Mutations in an antibody Fv modelled against a bacterial cold shock domain

The starting design was an antibody Fv modelled against a bacterial cold shock domain-containing protein, on a site formed mainly by strands and loops. Structures and effects on binding alike came from computational prediction, and none was measured.

Target sequence: MPRGVIKYFSERRGYGFIECDTDQRIFVHHSEIKGEGYRTLREGQVVRFDVRESKRGLEAVNVHKL

Starting design: VH: QVQLQESGPGLVKPSETLSLTCTVSGGSINSSDYIWGWIRQPPGKGLEWIGSINDNGKTTYNPSLKSRVTISVDTSKNQFSLKMNSMTAADTAVYYCARYYVEFIDIEEGIDLEYIDYWGQGTLVTVSS VL: QSALTQPPSVSGAPGQRVAISCTGSSAKIREGTLVHWYQQLPRTAPKLLIYGGNKRPSGVPDRFSGSQSGTSASLVITGLQPEDEADYFCQSFDNRLEMDVFGTGTKVTVL

The predicted pose of the binder on its target:
Amino acid sequence: MPRGVIKYFSERRGYGFIECDTDQRIFVHHSEIKGEGYRTLREGQVVRFDVRESKRGLEAVNVHKL
Amino acid sequence: QVQLQESGPGLVKPSETLSLTCTVSGGSINSSDYIWGWIRQPPGKGLEWIGSINDNGKTTYNPSLKSRVTISVDTSKNQFSLKMNSMTAADTAVYYCARYYVEFIDIEEGIDLEYIDYWGQGTLVTVSS
Amino acid sequence: QSALTQPPSVSGAPGQRVAISCTGSSAKIREGTLVHWYQQLPRTAPKLLIYGGNKRPSGVPDRFSGSQSGTSASLVITGLQPEDEADYFCQSFDNRLEMDVFGTGTKVTVL
């Protein structure tokens, strides 16, 4: 399972980006955040996740806060 | 075909609370591509954004109105609502509900697309004793 | 509070070109600031006319065009027609203030 750090997350729009490697950013939507409670992320949050290819490029799925 | 229809009282007394509901048909309110908003237009004047709510329940409000505005969603009825406290004559306006389409365009430049693709027909709310 | 500035009115004869400016939008493209335009016919709700600065939704005639550069945007109507007589509003989202901002509105009069 890849790991990364949340670079940006907009609660208003419900999406953001995970930074895994130098200059690599992976799209994350709030619906993919696993666990209880309100589905949101904060800049600097460490996560683990799976990657799926979609029309928009690489997207995170099964996102867990660490 | 998506349609938005405002409903609620057309007359509100000063100091009382406005309650409006927007019913969405032809599409789901619980969709990640859209944000749902309220906008008003005083007679003969321009448009003022009131606030919005997304499919995760996050609200964003115009700072000048924030202290007296609440926007909520009822997914079981495919509706979202506006509550505005302490109404005055200055709040007399046509109130519109709206659907915003959102899409991320450029990951490196941080460019988002966010525009209103459907408006309700509007409902006039008059604040008068 | 913060509003995008538009001229209050512009006019033209049928067949002419009119342009409507929109200024004071958030300054930087990399902050996600795109300008959108809405047409409001008399006693009706606004409708989307131009989105993403220069894109036309289906059903909008190609005589309507938009552009933006820096802190300014422009709506141009060529081949002006009587049915184009309406109010026109620009709009963008101010990322710093986290609020929608509408233009002050422009009334187009067809002479």

The prefixes H: and L: mark the heavy and light chains of the Fv, and unprefixed residues belong to the target. Numbering is sequential along each chain and follows no antibody scheme.

The heavy chain made most of the starting contacts. In CDR-H3, H:Asp112 formed a salt bridge with Arg13 and H:Glu114 with both Arg12 and Arg13, while H:Phe104 and H:Ile107 lay across Tyr15, Phe17 and Arg25. CDR-H2 hydrogen-bonded to Glu11, Arg12, His30, Tyr38 and Arg39. CDR-H1 met Arg12, Arg13, His29 and Arg56, and L:Phe93 of CDR-L3 rested against Arg12. Each design was built on the current lead, initially this Fv, and compared with it.

Design 1. H:Phe104Ala + L:Phe93Val improved predicted binding. H:Phe104 had packed against Tyr15 and Phe17, whereas alanine lay against Tyr15 and Phe27 and hydrogen-bonded to Tyr15 through its backbone. L:Val93 kept the contact with Arg12, and L:Glu98 gained a hydrogen bond to Ser10. Smaller side chains may have let the loops settle more closely, although neither mutation was tested alone. This became the current lead.

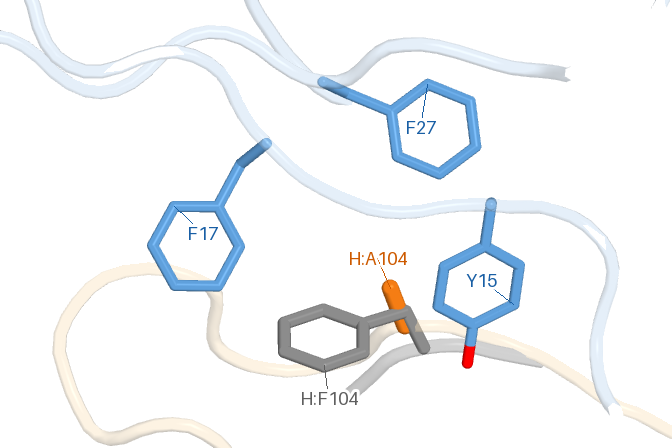
H:Phe104Ala beside Tyr15, Phe17 and Phe27, with the old side chain in gray, the new one in orange and target residues in blue. Throughout, dashed lines are the polar contacts of just the one model drawn; the discussion ignores those that don't recur across predictions.

Design 2. With H:Tyr100Arg + H:Ala104Phe, both in CDR-H3, predicted binding was reduced. H:Tyr100 had only grazed Arg12, and arginine placed a like charge near it. The restored phenylalanine packed on Phe17 in place of Phe27, and the bond from L:Glu98 to Ser10 disappeared. Repulsion, bulk or both could have been responsible, and neither mutation was kept.

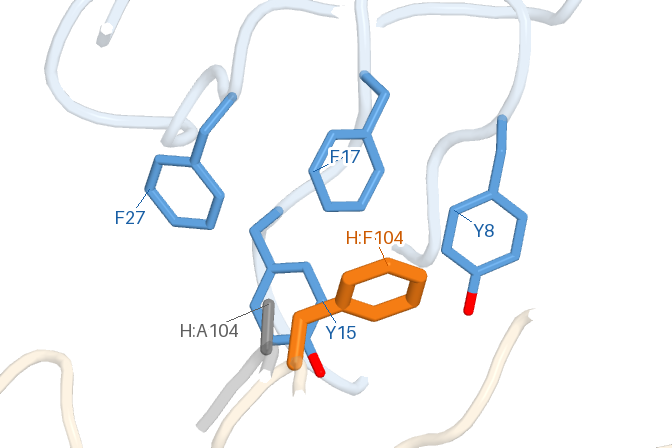
H:Ala104Phe with Tyr8, Tyr15, Phe17 and Phe27.

Design 3. H:Glu114Asp was predicted to boost binding. Aspartate preserved the salt bridges to Arg12 and Arg13, while its packing shifted from the former to the latter. L:Glu98 gained a hydrogen bond to the Glu11 backbone, though H:Asn56 lost one to His30. The shorter, less flexible acid probably fitted the arginine pair better. This design became the current lead.

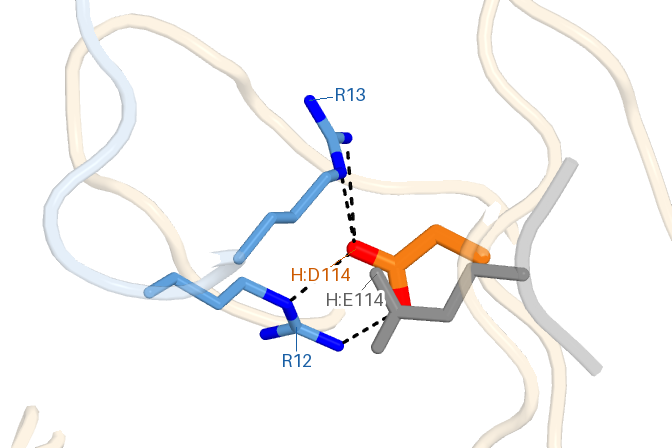
H:Glu114Asp with Arg12 and Arg13.

Design 4. H:Asn56Thr + H:Asp114Leu greatly reduced predicted binding. In the current lead, H:Asn56 of CDR-H2 packed on His30 and bonded to the Arg39 backbone, while H:Asp114 paired with Arg12 and Arg13. The mutant could not be placed reliably, so its contacts were unknown. Leucine cannot form salt bridges and threonine has a shorter polar reach than asparagine, so either may have contributed. Both were discarded.

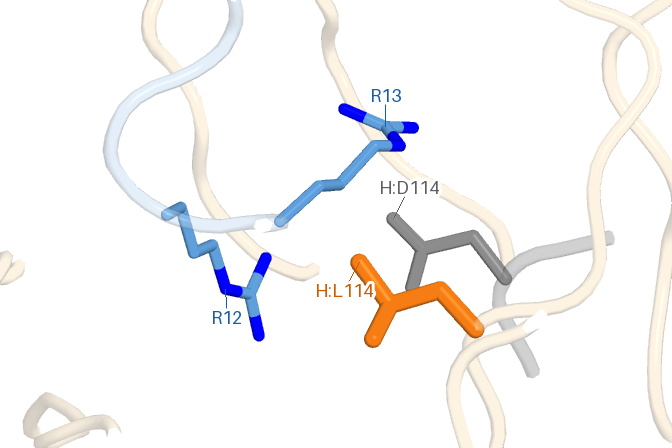
H:Asp114Leu with Arg12 and Arg13.

Design 5. Predicted binding was essentially unchanged by H:Ile107Val. Isoleucine had packed against Phe17, Arg25 and Ile26, with a backbone hydrogen bond to Arg25. Valine, one carbon smaller, retained only the packing on Phe17 and Arg25, which apparently sufficed. The current lead stood.

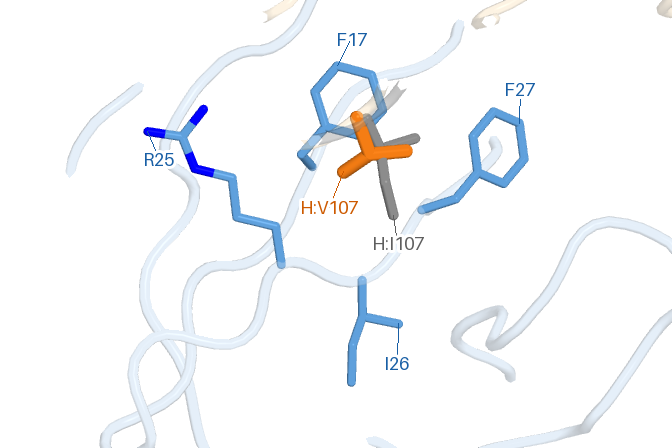
H:Ile107Val with Phe17, Arg25, Ile26 and Phe27.

Design 6. H:Glu108His + L:Asp100Asn left predicted binding about the same. In CDR-H3, H:Glu108 had brushed Asp23 and Arg25, and histidine bonded to Arg25 through its backbone. In CDR-L3, replacing the acid with a neutral amide removed a salt bridge to Arg12, while H:Ser52 gained a hydrogen bond to that arginine. Gains and losses may have balanced, and the pair was not adopted.

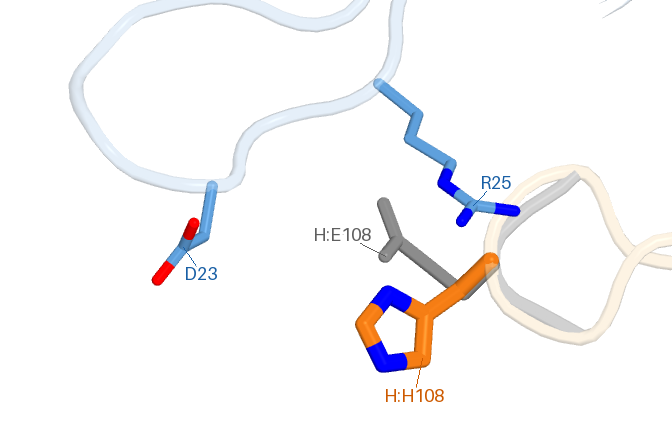
H:Glu108His with Asp23 and Arg25.

Design 7. For H:Lys58Phe + H:Glu108Ser, predicted binding was effectively unchanged. Phenylalanine kept this CDR-H2 position packed against Glu11 and Tyr38 but gave up the lysine's salt bridge to Glu11. H:Ser108 bonded to Arg25 through its backbone, as histidine had. The salt bridge thus seemed dispensable in this combination. Neither mutation was carried forward.

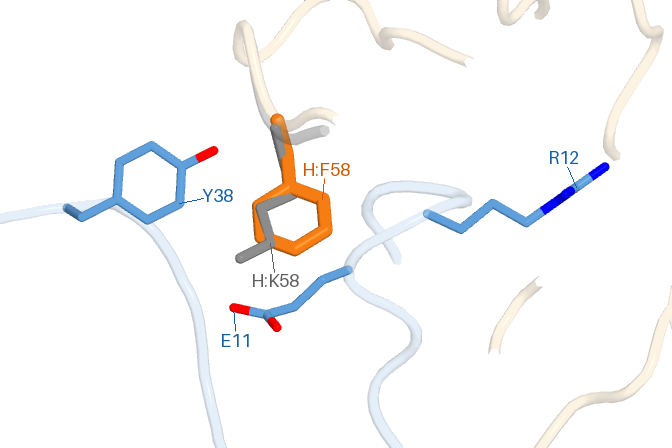
H:Lys58Phe with Glu11, Arg12 and Tyr38.

Design 8. Predicted binding was improved by H:Gly57Leu + L:Met99Glu. H:Gly57 in CDR-H2 had made no consistent contact, and leucine only skimmed Tyr38. L:Met99 in CDR-L3 had grazed Arg12, and glutamate had no stable partner. The neighbouring H:Asn56 gained hydrogen bonds to His30 and Tyr38, but L:Asp100 lost its salt bridge to Arg12. The direct contacts did not explain the gain, which might have come from loop shape or added negative charge. This became the current lead.

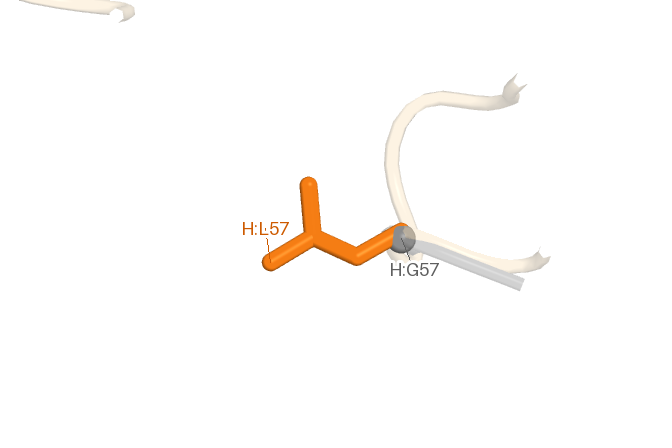
H:Gly57Leu, with no target residue close enough to be drawn.

Design 9. H:Glu108Gln had no appreciable effect on predicted binding. In the current lead, the glutamate packed on Arg25 and bonded to it through its own backbone. Glutamine kept that bond and also bonded to the Arg25 backbone. A negative charge appeared unnecessary here, and the mutation was not retained.

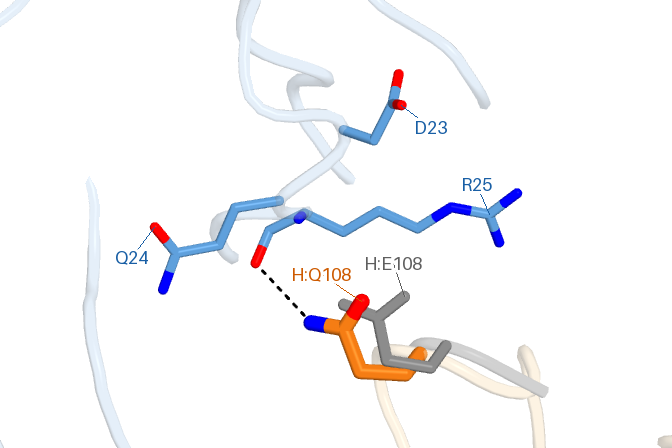
H:Glu108Gln with Asp23, Gln24 and Arg25.

Design 10. After H:Ile35Val + L:Asn95Gly, predicted binding remained about level. Valine in CDR-H1 packed on Arg12 as isoleucine had. Glycine in CDR-L3 lost the asparagine's hydrogen bond to Arg13, while H:Ser52 gained one to Arg12, perhaps in compensation. The current lead was kept.

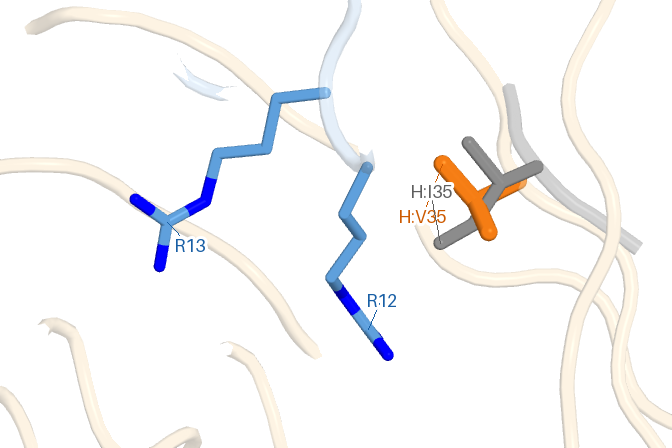
H:Ile35Val with Arg12 and Arg13.

Design 11. H:Val102Gly + H:Ile107Val was predicted to diminish binding. H:Val102 in CDR-H3 had packed against Arg13 and Tyr15; glycine made no lasting contact, and the adjacent H:Glu103 lost its backbone hydrogen bond to Tyr15. H:Val107 preserved the isoleucine's contacts with Phe17 and Arg25. Suspicion therefore fell on the glycine, which removes nonpolar surface and can loosen a loop. The pair was rejected.

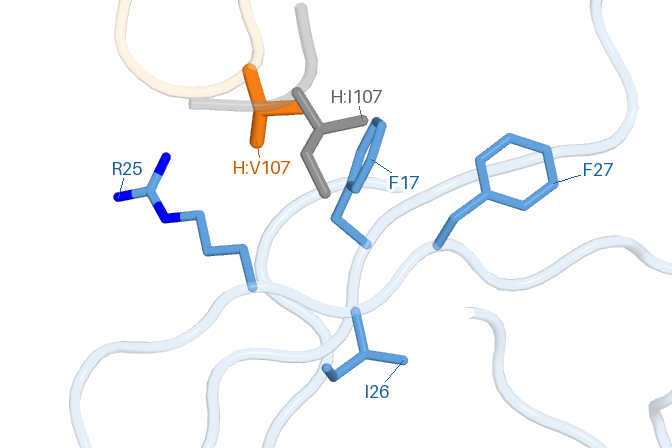
H:Ile107Val with Phe17, Arg25, Ile26 and Phe27.

Design 12. Combining H:Ile107Val + H:Glu108Gln left predicted binding largely unchanged. Valine extended the packing from Phe17 and Arg25 to Ile26 and Phe27, and glutamine bonded to the Arg25 backbone. Both positions lost the hydrogen bonds that their own backbones had made to Arg25, which may have offset the new contacts. Neither mutation was adopted.

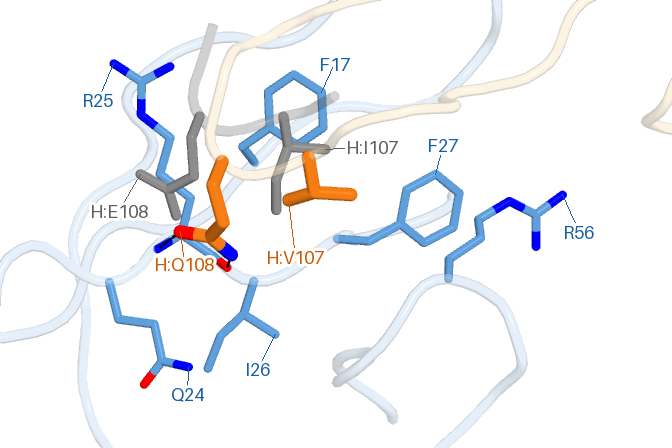
H:Ile107Val + H:Glu108Gln with Phe17, Gln24, Arg25, Ile26, Phe27 and Arg56.

Design 13. With H:Asp55Phe + H:Val102Ser, predicted binding was sharply reduced. Phenylalanine in CDR-H2 packed on Gly14 and His30, replacing the aspartate's hydrogen bond to His30. H:Asn56 lost its hold on His30, and H:Ser32 parted from His29. H:Ser102 still touched Arg13 but no longer Tyr15. A bulky ring at a polar site and weaker packing on Tyr15 were both plausible causes. The pair was discarded.

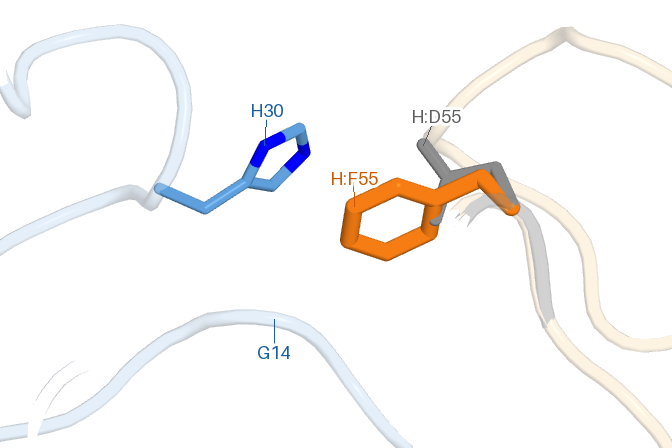
H:Asp55Phe with Gly14 and His30, the old binder laid onto the new pose.

Design 14. H:Ile107Val, now made alone on the lead from design 8, again left predicted binding about the same. Packing on Phe17 and Arg25 persisted, without the backbone bond to Arg25. This result pointed to H:Val102Gly as the source of the loss in design 11. Isoleucine was retained.

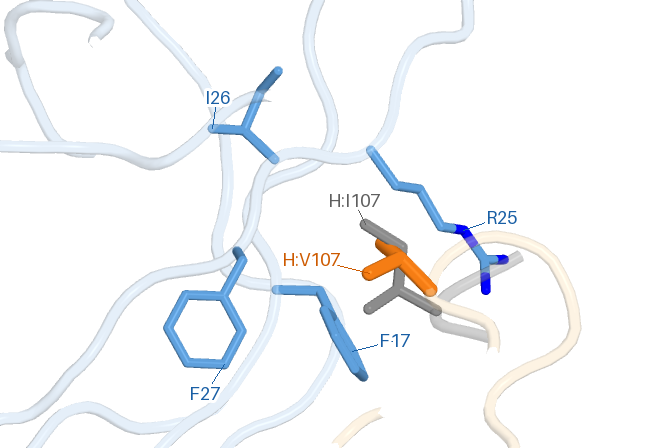
H:Ile107Val with Phe17, Arg25, Ile26 and Phe27.

Design 15. H:Asp114Ser was predicted to diminish binding greatly. The salt bridges to Arg12 and Arg13 gave way to a hydrogen bond to Arg12. Bonds from H:Glu103 to Tyr15, L:Asn95 to Arg13 and L:Glu98 to the Glu11 backbone were also lost. The carboxylate apparently anchored the surrounding interface in a way that a neutral hydroxyl could not, and its removal may likewise explain design 4. Aspartate was retained.

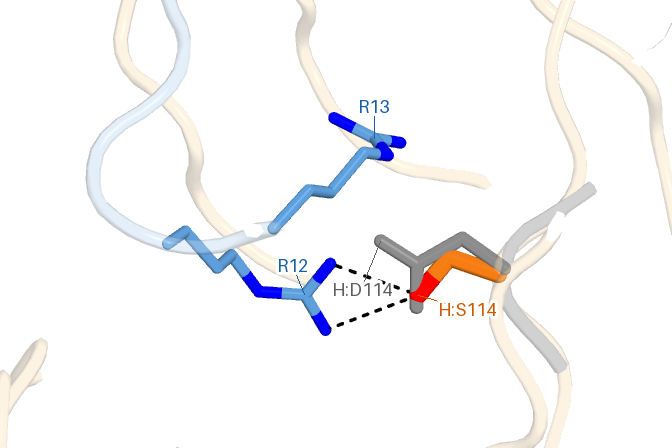
H:Asp114Ser with Arg12 and Arg13.

Design 16. Predicted binding was roughly unchanged with H:Ile107Arg + H:Glu108Ile. Arginine kept the packing on Phe17, though not on Arg25, and hydrogen-bonded to the target backbone at Arg25, Arg56 and Leu58. H:Ile108 reproduced the glutamate's contacts with Arg25. H:Asp112 gained a bond to Tyr8, but H:Ala104 left Phe27. The added hydrogen bonds brought no evident advantage, and the pair was not kept.

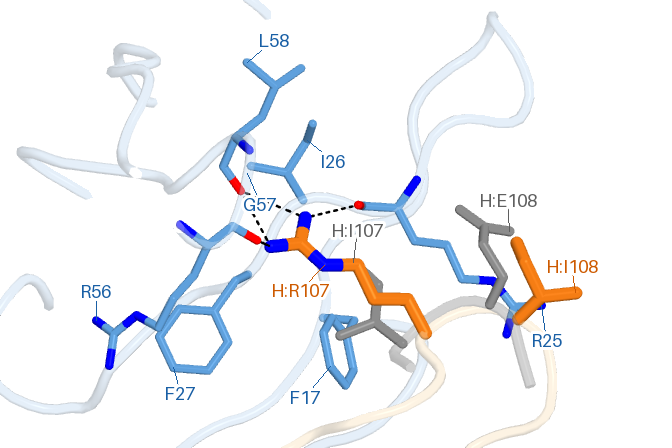
H:Ile107Arg + H:Glu108Ile with Phe17, Arg25, Ile26, Phe27, Arg56, Gly57 and Leu58.

Design 8 was the best overall, carrying H:Gly57Leu + H:Phe104Ala + H:Glu114Asp + L:Phe93Val + L:Met99Glu. Its predicted binding was greatly improved over the start, and its interface was modelled with confidence.

Final design: VH: QVQLQESGPGLVKPSETLSLTCTVSGGSINSSDYIWGWIRQPPGKGLEWIGSINDNLKTTYNPSLKSRVTISVDTSKNQFSLKMNSMTAADTAVYYCARYYVEAIDIEEGIDLDYIDYWGQGTLVTVSS VL: QSALTQPPSVSGAPGQRVAISCTGSSAKIREGTLVHWYQQLPRTAPKLLIYGGNKRPSGVPDRFSGSQSGTSASLVITGLQPEDEADYFCQSVDNRLEEDVFGTGTKVTVL

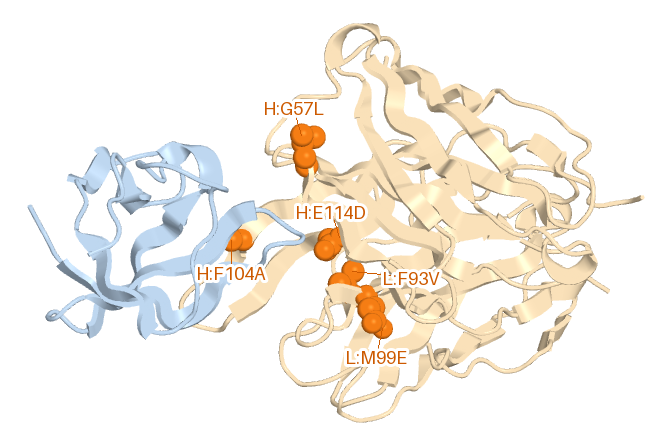
The whole final complex, with the target in pale blue, the binder in pale orange and side chains that differ from the start as orange spheres.

Above all, the predictions favored an acid at H:114 facing Arg12 and Arg13, with aspartate preferred to glutamate. H:Asp112 and L:Glu98 also engaged this loop but were never varied. Against Tyr15, the predictions favored valine at H:102 and, with valine at L:93, a small residue at H:104. Near His30, Tyr38 and Arg39, the best design kept the polar H:Asp55 and H:Asn56, although these were only ever replaced alongside other mutations. H:Leu57 and L:Glu99 were favored as a pair despite little direct contact.

Near Phe17 and Arg25 the target appeared permissive: H:107 accepted isoleucine, valine or, in one combination, arginine, and H:108 accepted varied side chains. The predictions argued most clearly against removing the charge at H:114 or the side chain at H:102. On the weaker evidence of paired mutations, they also disfavored an added positive charge beside Arg12 and large aromatic rings at H:55 or H:104.